Client: My target is the ribonuclease VapC: MVKALFDTNILIDYLGGVESARTELGRYDYRAISTISWMEVLVGTSSHDEAAMRAWLSSFDVIALDEAVANRAVTIRQERRIRLPDAIVWASAQVNGLLLVSRNTKDFPATEPGVRVPYQI

My starting binder is a nanobody: QVQLQESGGGSVQAGGSLRLSCVASGSSILFARTDWYRQAPGKQRELVAGISFLGYTRYGDFVKGRFTISRDNAKNTVYLQMDSLKPEDTAVYYCAAEDILNFPDDETYWGHGTQVTVSS

Backbone model:
Amino acid sequence: MVKALFDTNILIDYLGGVESARTELGRYDYRAISTISWMEVLVGTSSHDEAAMRAWLSSFDVIALDEAVANRAVTIRQERRIRLPDAIVWASAQVNGLLLVSRNTKDFPATEPGVRVPYQI
Amino acid sequence: QVQLQESGGGSVQAGGSLRLSCVASGSSILFARTDWYRQAPGKQRELVAGISFLGYTRYGDFVKGRFTISRDNAKNTVYLQMDSLKPEDTAVYYCAAEDILNFPDDETYWGHGTQVTVSS
Repeated sequence: MVKALFDTNILIDYLGGVESARTELGRYDYRAISTISWMEVLVGTSSHDEAAMRAWLSSFDVIALDEAVANRAVTIRQERRIRLPDAIVWASAQVNGLLLVSRNTKDFPATEPGVRVPYQI
Repeated sequence: QVQLQESGGGSVQAGGSLRLSCVASGSSILFARTDWYRQAPGKQRELVAGISFLGYTRYGDFVKGRFTISRDNAKNTVYLQMDSLKPEDTAVYYCAAEDILNFPDDETYWGHGTQVTVSS
């Protein structure tokens, strides 16, 4: 069973009605997100929707920004010069042996092991 | 339990306008999308318009700019403004919503439908 961690852009696509995002999320029995993605979705959520959005986000395994993830994110940032939030997303997937699913090909090239670029908009 | 109630249907002459409403009621709900479908006698149900949680809209090809979907979150209501109506638009119009919290179990809620009749 492939276990996936979704970048924020996949979550936003689903909330925006993108059918390919809906299909991609449905591929996996185990779905994770980083603490970064959790925060990014909630920052954009109105107070009216907050309780329901928190319930939906808790349906994912939310990977904590613990010491292992933080240390790996530092290394990623140093080696690849990607922004620290994206480094934390990638580190969350790597430390936990998860497939990183994202449309961000600039920071997460499809040629990298453990990176999946599922569709284009 | 979630319930969807359509209103605003009726009879109108070709070239006229109608505004349909879909009101959602029930406990805490979050819809990933809300759609209008229609079904004419002897035909399959077809998508008319949809609006996503973030407000992005989509339309069936036959709409050709004549209909507009919109949402009022404060009233838990989605609207379909139908202008330049044609006899071909005669159908029962259904509101449908996908609750984000039931994904991937894919439970779609449906209203009972509202009749739209467009005479020549």

Where does it sit?

Consultant: On a mostly helical site, spanning target Y14 to G26 and D49 to W56. All structures and binding changes here are computed predictions, not lab measurements. Numbering runs sequentially along each chain, with no antibody scheme.

Client: Binder E98 forms a salt bridge with target R22, and F103 rests against target Y14, R22 and L25. Would E98→D/F103→P, in CDR3, make the binder better?

Consultant: Probably not; it looks far worse. The mutant has no reliable pose to inspect. Aspartate shortens the acid's reach, while proline removes an aromatic ring and constrains the loop; either could hurt.

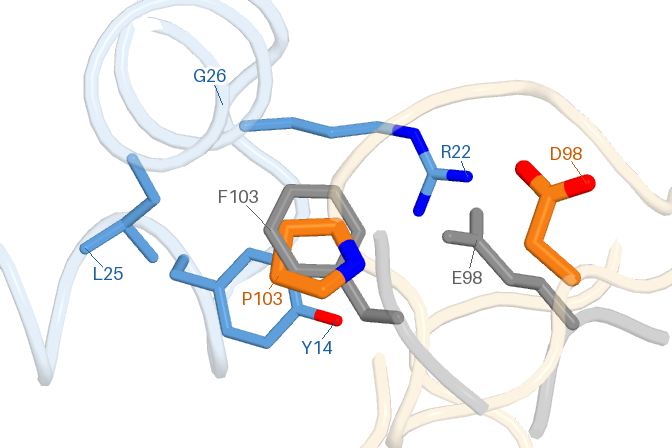
E98→D/F103→P near target Y14, R22 and L25, with old side chains gray, new ones orange and target residues blue. Each close-up shows one of several predicted models, with close polar atoms joined by dashes; a bond that most other predictions lack is treated as absent in the text.

Client: Binder L101 touches target A55 and W56, and D106 pairs with target R22. Does L101→W/D106→W reduce binding?

Consultant: No, predicted binding holds. W101 keeps the same partners, and W106 lies against target Y14 and R22. New packing may offset the lost salt bridge, but the start remains the working design.

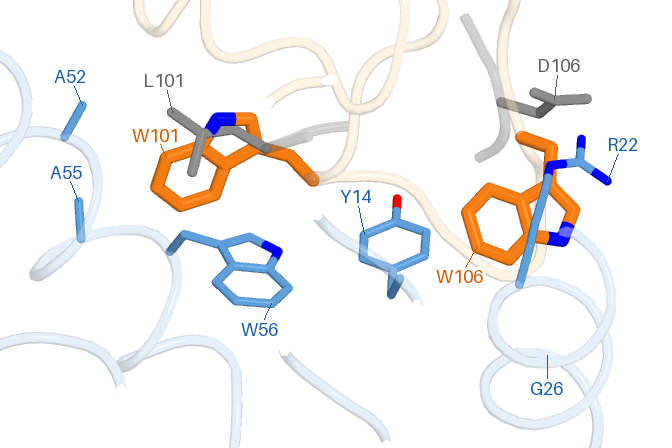
L101→W/D106→W near target Y14, R22, A55 and W56.

Client: Back to binder E98, the partner of target R22. Is E98→Q worth synthesizing for tighter binding?

Consultant: No, it is predicted to bind worse, and its placement is uncertain. Glutamine is similar in size but neutral, which suggests the charge helps in this version of the interface.

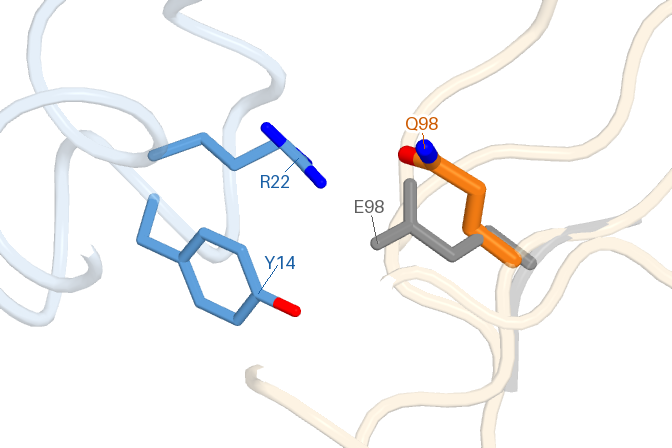
E98→Q near target Y14 and R22.

Client: In CDR1, L30 touches target D49, A52 and M53. Does L30→I improve complementarity?

Consultant: No, modelled binding is about the same. I30 keeps target D49 and A52 but loses M53, so that contact seems dispensable. Leucine stays.

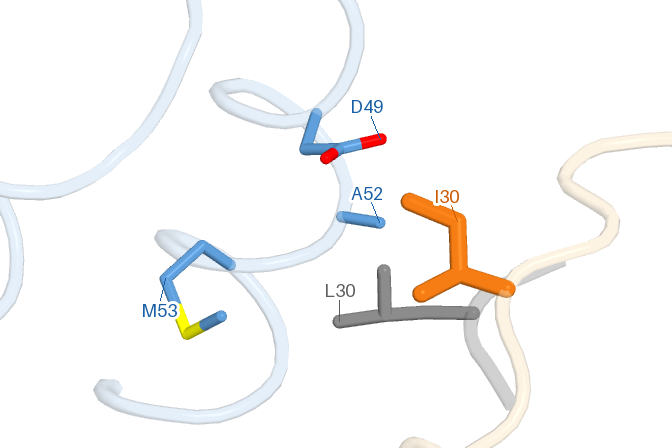
L30→I near target D49, A52 and M53.

Client: In CDR2, L54 nestles against target I12, L15 and G16, with a backbone hydrogen bond to L15. Judge L54→F: does binding drop?

Consultant: Yes, predicted binding drops steeply, and no dependable pose emerges. The rigid ring may be too bulky so near the target's backbone.

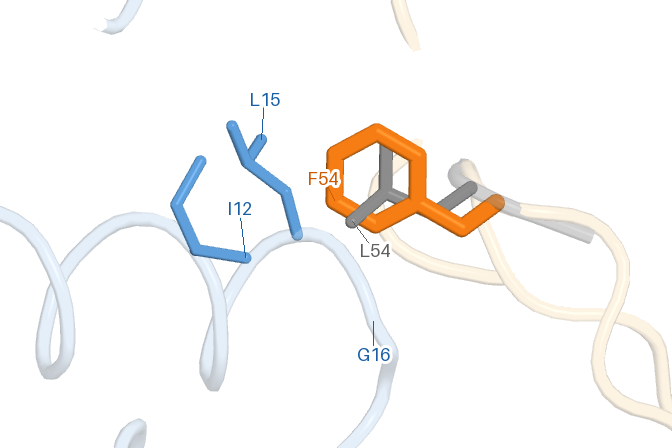
L54→F near target I12, L15 and G16.

Client: Binder R33 makes a salt bridge with target E19, and S52 hydrogen-bonds to target G16's backbone. Would R33→K/S52→D make the binder better?

Consultant: Probably not; it looks much worse and cannot be placed reliably. Lysine keeps the charge, but aspartate cannot donate serine's hydrogen bond. That is one possible cause, though the mutations aren't separated.

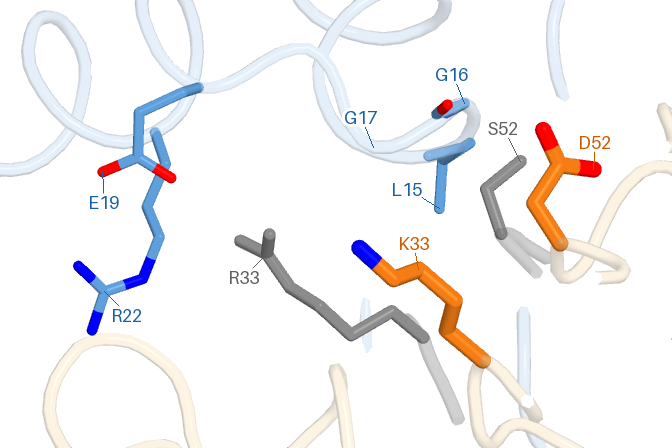
R33→K/S52→D near target G16, E19 and R22.

Client: Binder L30 meets target D49, A52 and M53, while I100 meets target Y14 and W56. Does L30→W/I100→Y reduce binding?

Consultant: Yes, it greatly reduces predicted binding. Without a trustworthy pose, I can only suspect that one or both large rings crowd the interface.

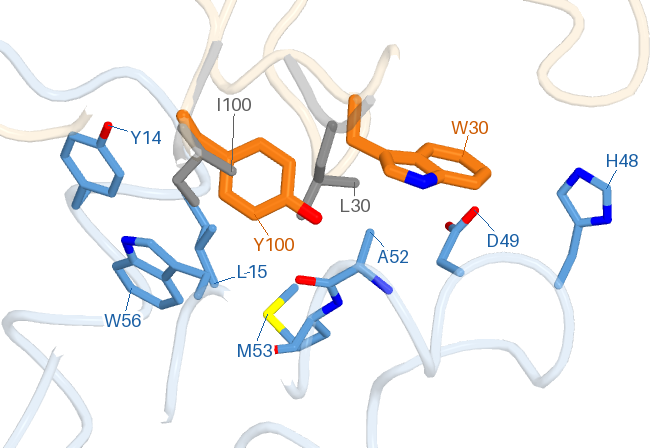
L30→W/I100→Y near target Y14, D49, M53 and W56.

Client: Binder F103 lies on target Y14, R22 and L25, and P104 on target R31. Is F103→Y/P104→S worth synthesizing?

Consultant: Yes, likely worth it: predicted binding is far better, and it becomes the working design. Y103 keeps those partners, adds target G26 and R31, and hydrogen-bonds to target W56. Binder N102 and S104 gain backbone hydrogen bonds with target R22, which loses its bridge to binder D106. The hydroxyl may anchor the ring while removing proline lets the loop settle, but this mutant cannot divide the credit.

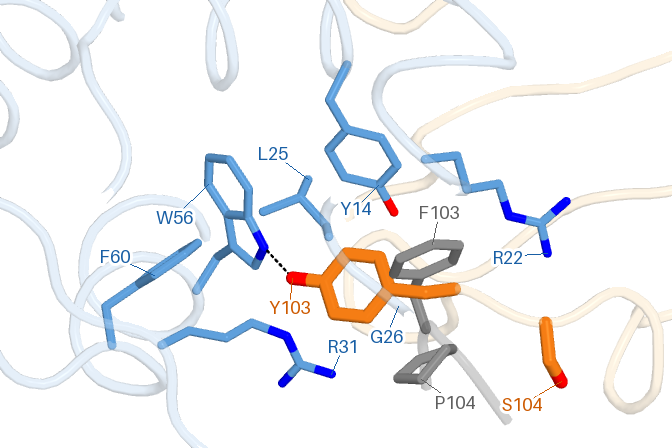
F103→Y/P104→S near target Y14, R22, R31 and W56, with the old binder laid onto the new pose.

Client: Binder R33 pairs with target E19. Does R33→Y improve complementarity?

Consultant: No, computed binding worsens sharply. Y33 touches target G17 and R22 and hydrogen-bonds to G17's backbone, but the salt bridge goes, as does binder F53's backbone bond to target L15. The ring may be displacing CDR2.

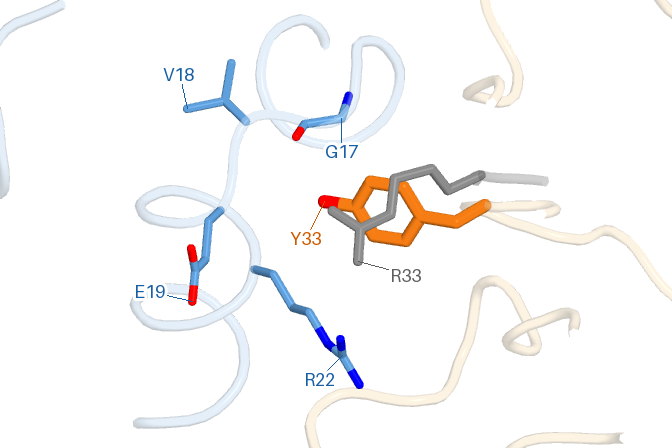
R33→Y near target G17, E19 and R22.

Client: Binder N102 and S104 both have backbone hydrogen bonds with target R22. Judge N102→L/S104→G: does binding drop?

Consultant: Yes, it is predicted to drop a long way, leaving no credible pose. Backbone bonds depend on loop shape, which a flexible glycine or a greasy leucine could upset.

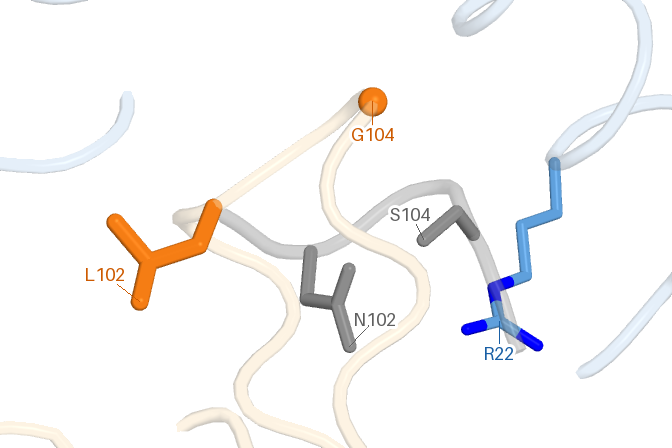
N102→L/S104→G near target R22, with the mutant laid onto the earlier design's pose.

Client: Binder Y56 touches target G16. Y103 contacts target Y14, R22, L25, G26 and R31 and bonds to target W56. Would Y56→F/Y103→L make the binder better?

Consultant: Probably not; it looks far worse. F56 still touches target G16, but L103 keeps only target Y14 and L25, and the loop's backbone bonds with target R22 vanish. The lost ring at 103 is the likelier cause.

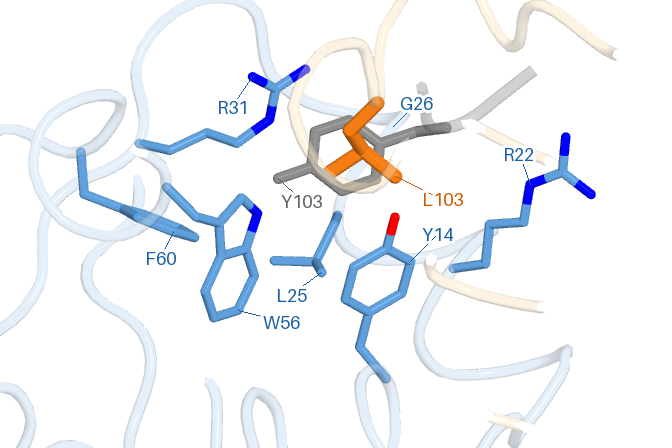
Y103→L near target Y14, R22, L25 and W56.

Client: Binder F53 sits against target L15, D49 and M53, and Y103 has that bond to target W56. Does F53→Y/Y103→F reduce binding?

Consultant: Yes, it reduces predicted binding. Y53 adds a hydrogen bond to target D49, but F103 loses the bond to target W56 and contact with R22 and G26. Those losses apparently outweigh the gain.

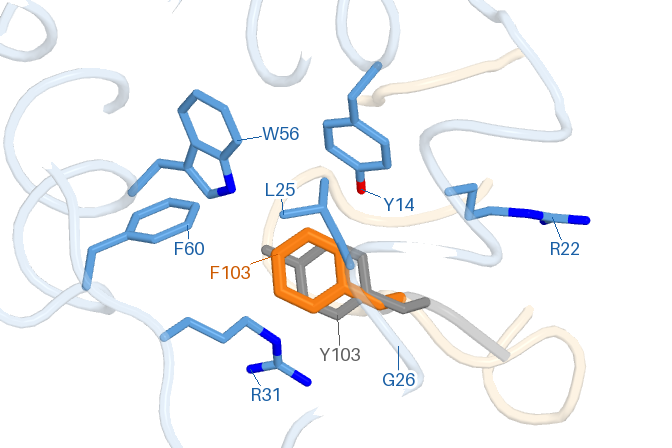
Y103→F near target R22, G26 and W56.

Client: Binder L30 now touches target A52, and Y103 still reaches target W56. Is L30→I/Y103→F worth synthesizing?

Consultant: No, it is expected to bind far worse. I30 keeps its contact, while F103 again lets go of target W56, R22 and G26. Since L30→I looks neutral in the starting design, suspicion falls on the missing hydroxyl.

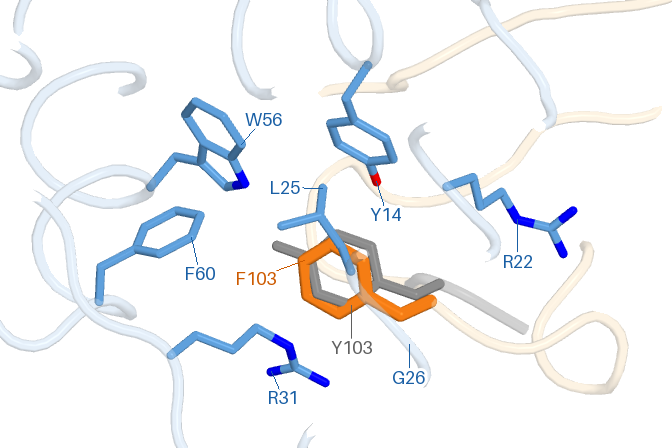
Y103→F near target Y14, L25, R31 and W56.

Client: Binder I100 contacts target Y14, L15 and W56, with a backbone bond to Y14, and Y103 shares two of those partners. Does I100→T/Y103→F improve complementarity?

Consultant: No, modelled binding worsens greatly. T100 gains a backbone bond with target W56 but leaves L15, and F103 lacks tyrosine's bond to W56. Reduced hydrophobic packing may compound the hydroxyl's loss.

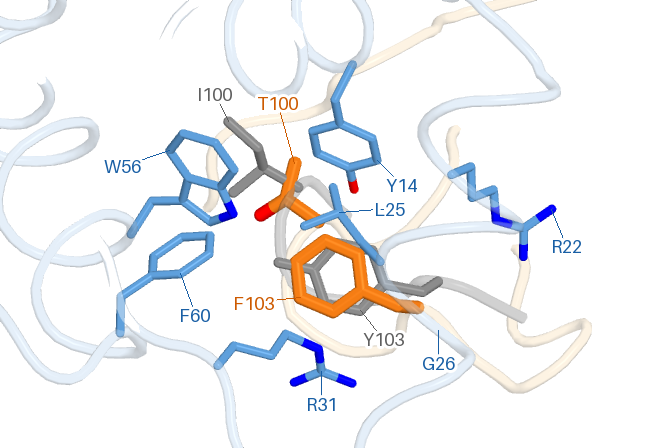
I100→T/Y103→F near target Y14, L25 and W56.

Client: Binder F53 touches target L15, D49 and M53. Judge F53→Y alone: does binding drop?

Consultant: No, predicted binding climbs, and this becomes the working design. Y53 keeps the packing and the backbone bond to target L15, and adds a hydrogen bond to target D49, whose carboxylate likely suits the hydroxyl. This also points to Y103→F as the liability in F53→Y/Y103→F.

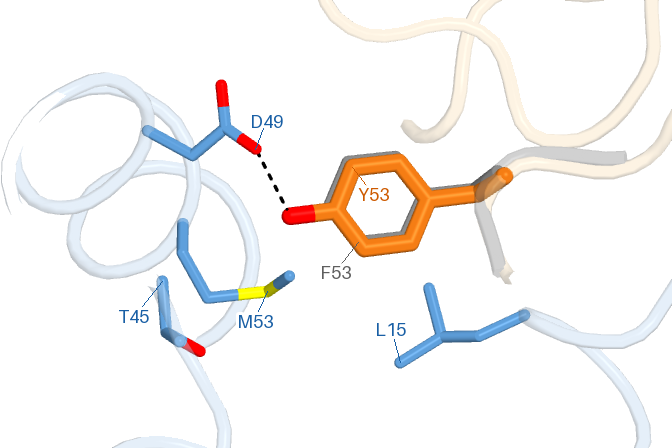
F53→Y near target L15, T45, D49 and M53.

Client: Binder A32 touches target Y14. E98 bridges to target R22 but also lies near the like charge of target E19. Would A32→V/E98→Q make the binder better?

Consultant: Probably, yes, and both join the working design. V32 stays against target Y14, and Q98 rests on target R22. Valine may fill space better, and glutamine may relieve repulsion. Yet E98→Q alone looks worse in the starting design, so either the changed surroundings matter or valine carries the gain.

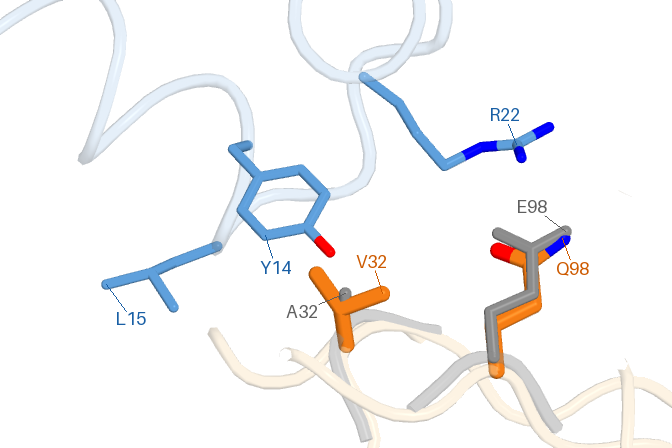
A32→V/E98→Q near target Y14, L15 and R22.

Client: Binder R33 now only grazes target G16 and G17, while S52 still bonds to target G16's backbone. Does R33→Q/S52→L reduce binding?

Consultant: Yes, predicted binding falls heavily. Q33 finds no lasting partner, and L52 touches target G17 without the hydrogen bond. Binder Y53 and L54 both lose their backbone bonds to target L15, suggesting that leucine pries CDR2 away.

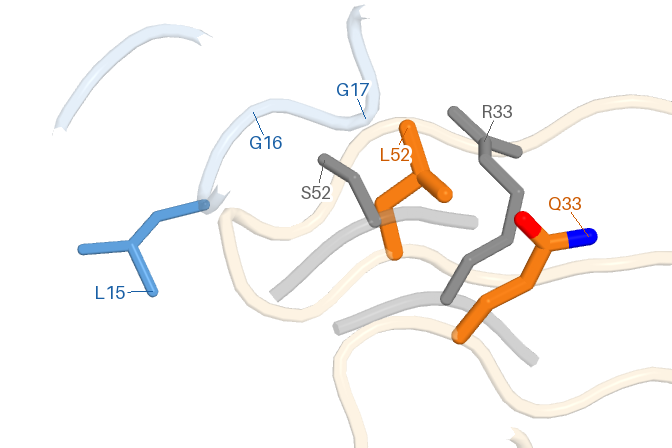
R33→Q/S52→L near target L15, G16 and G17.

Client: Which design is best overall?

Consultant: The one carrying A32→V/F53→Y/E98→Q/F103→Y/P104→S, predicted to bind far better than the start, with a confidently modelled interface: QVQLQESGGGSVQAGGSLRLSCVASGSSILFVRTDWYRQAPGKQRELVAGISYLGYTRYGDFVKGRFTISRDNAKNTVYLQMDSLKPEDTAVYYCAAQDILNYSDDETYWGHGTQVTVSS

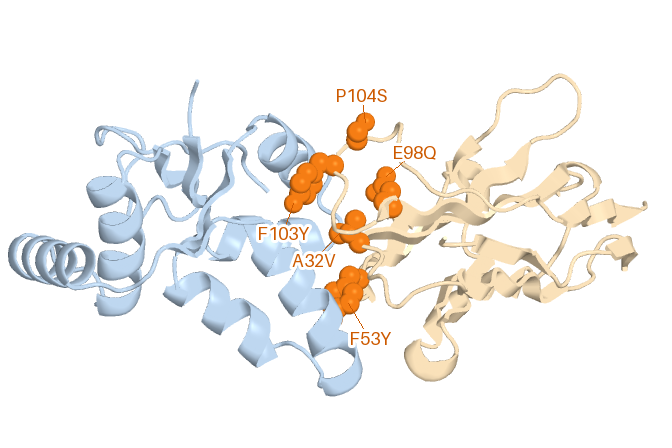
The final complex, with the target pale blue, the binder pale orange and side chains that differ from the start as orange spheres.

Client: So what does VapC want from a binder?

Consultant: The predictions favor tyrosines that both pack and hydrogen-bond: binder Y103 among target Y14, R22, L25 and R31, bonding to W56, and binder Y53 against target L15 and M53, bonding to D49. They favor a CDR2 lying close to the backbone of target L15 and G16, with a small hydrogen-bond donor at 52 and leucine at 54.

Aliphatic side chains at binder 30, 32, 100 and 101 complete the packing, with some latitude at 30 and 101. Neutral Q98 against target R22 is favored only alongside V32 in the later design.

They disfavor removing Y103's hydroxyl or ring, phenylalanine at 54 and tyrosine at 33. Less certainly, because these come in pairs, they also disfavor charge or bulk at 52, large rings at 30 and 100, and leucine at 102 with glycine at 104.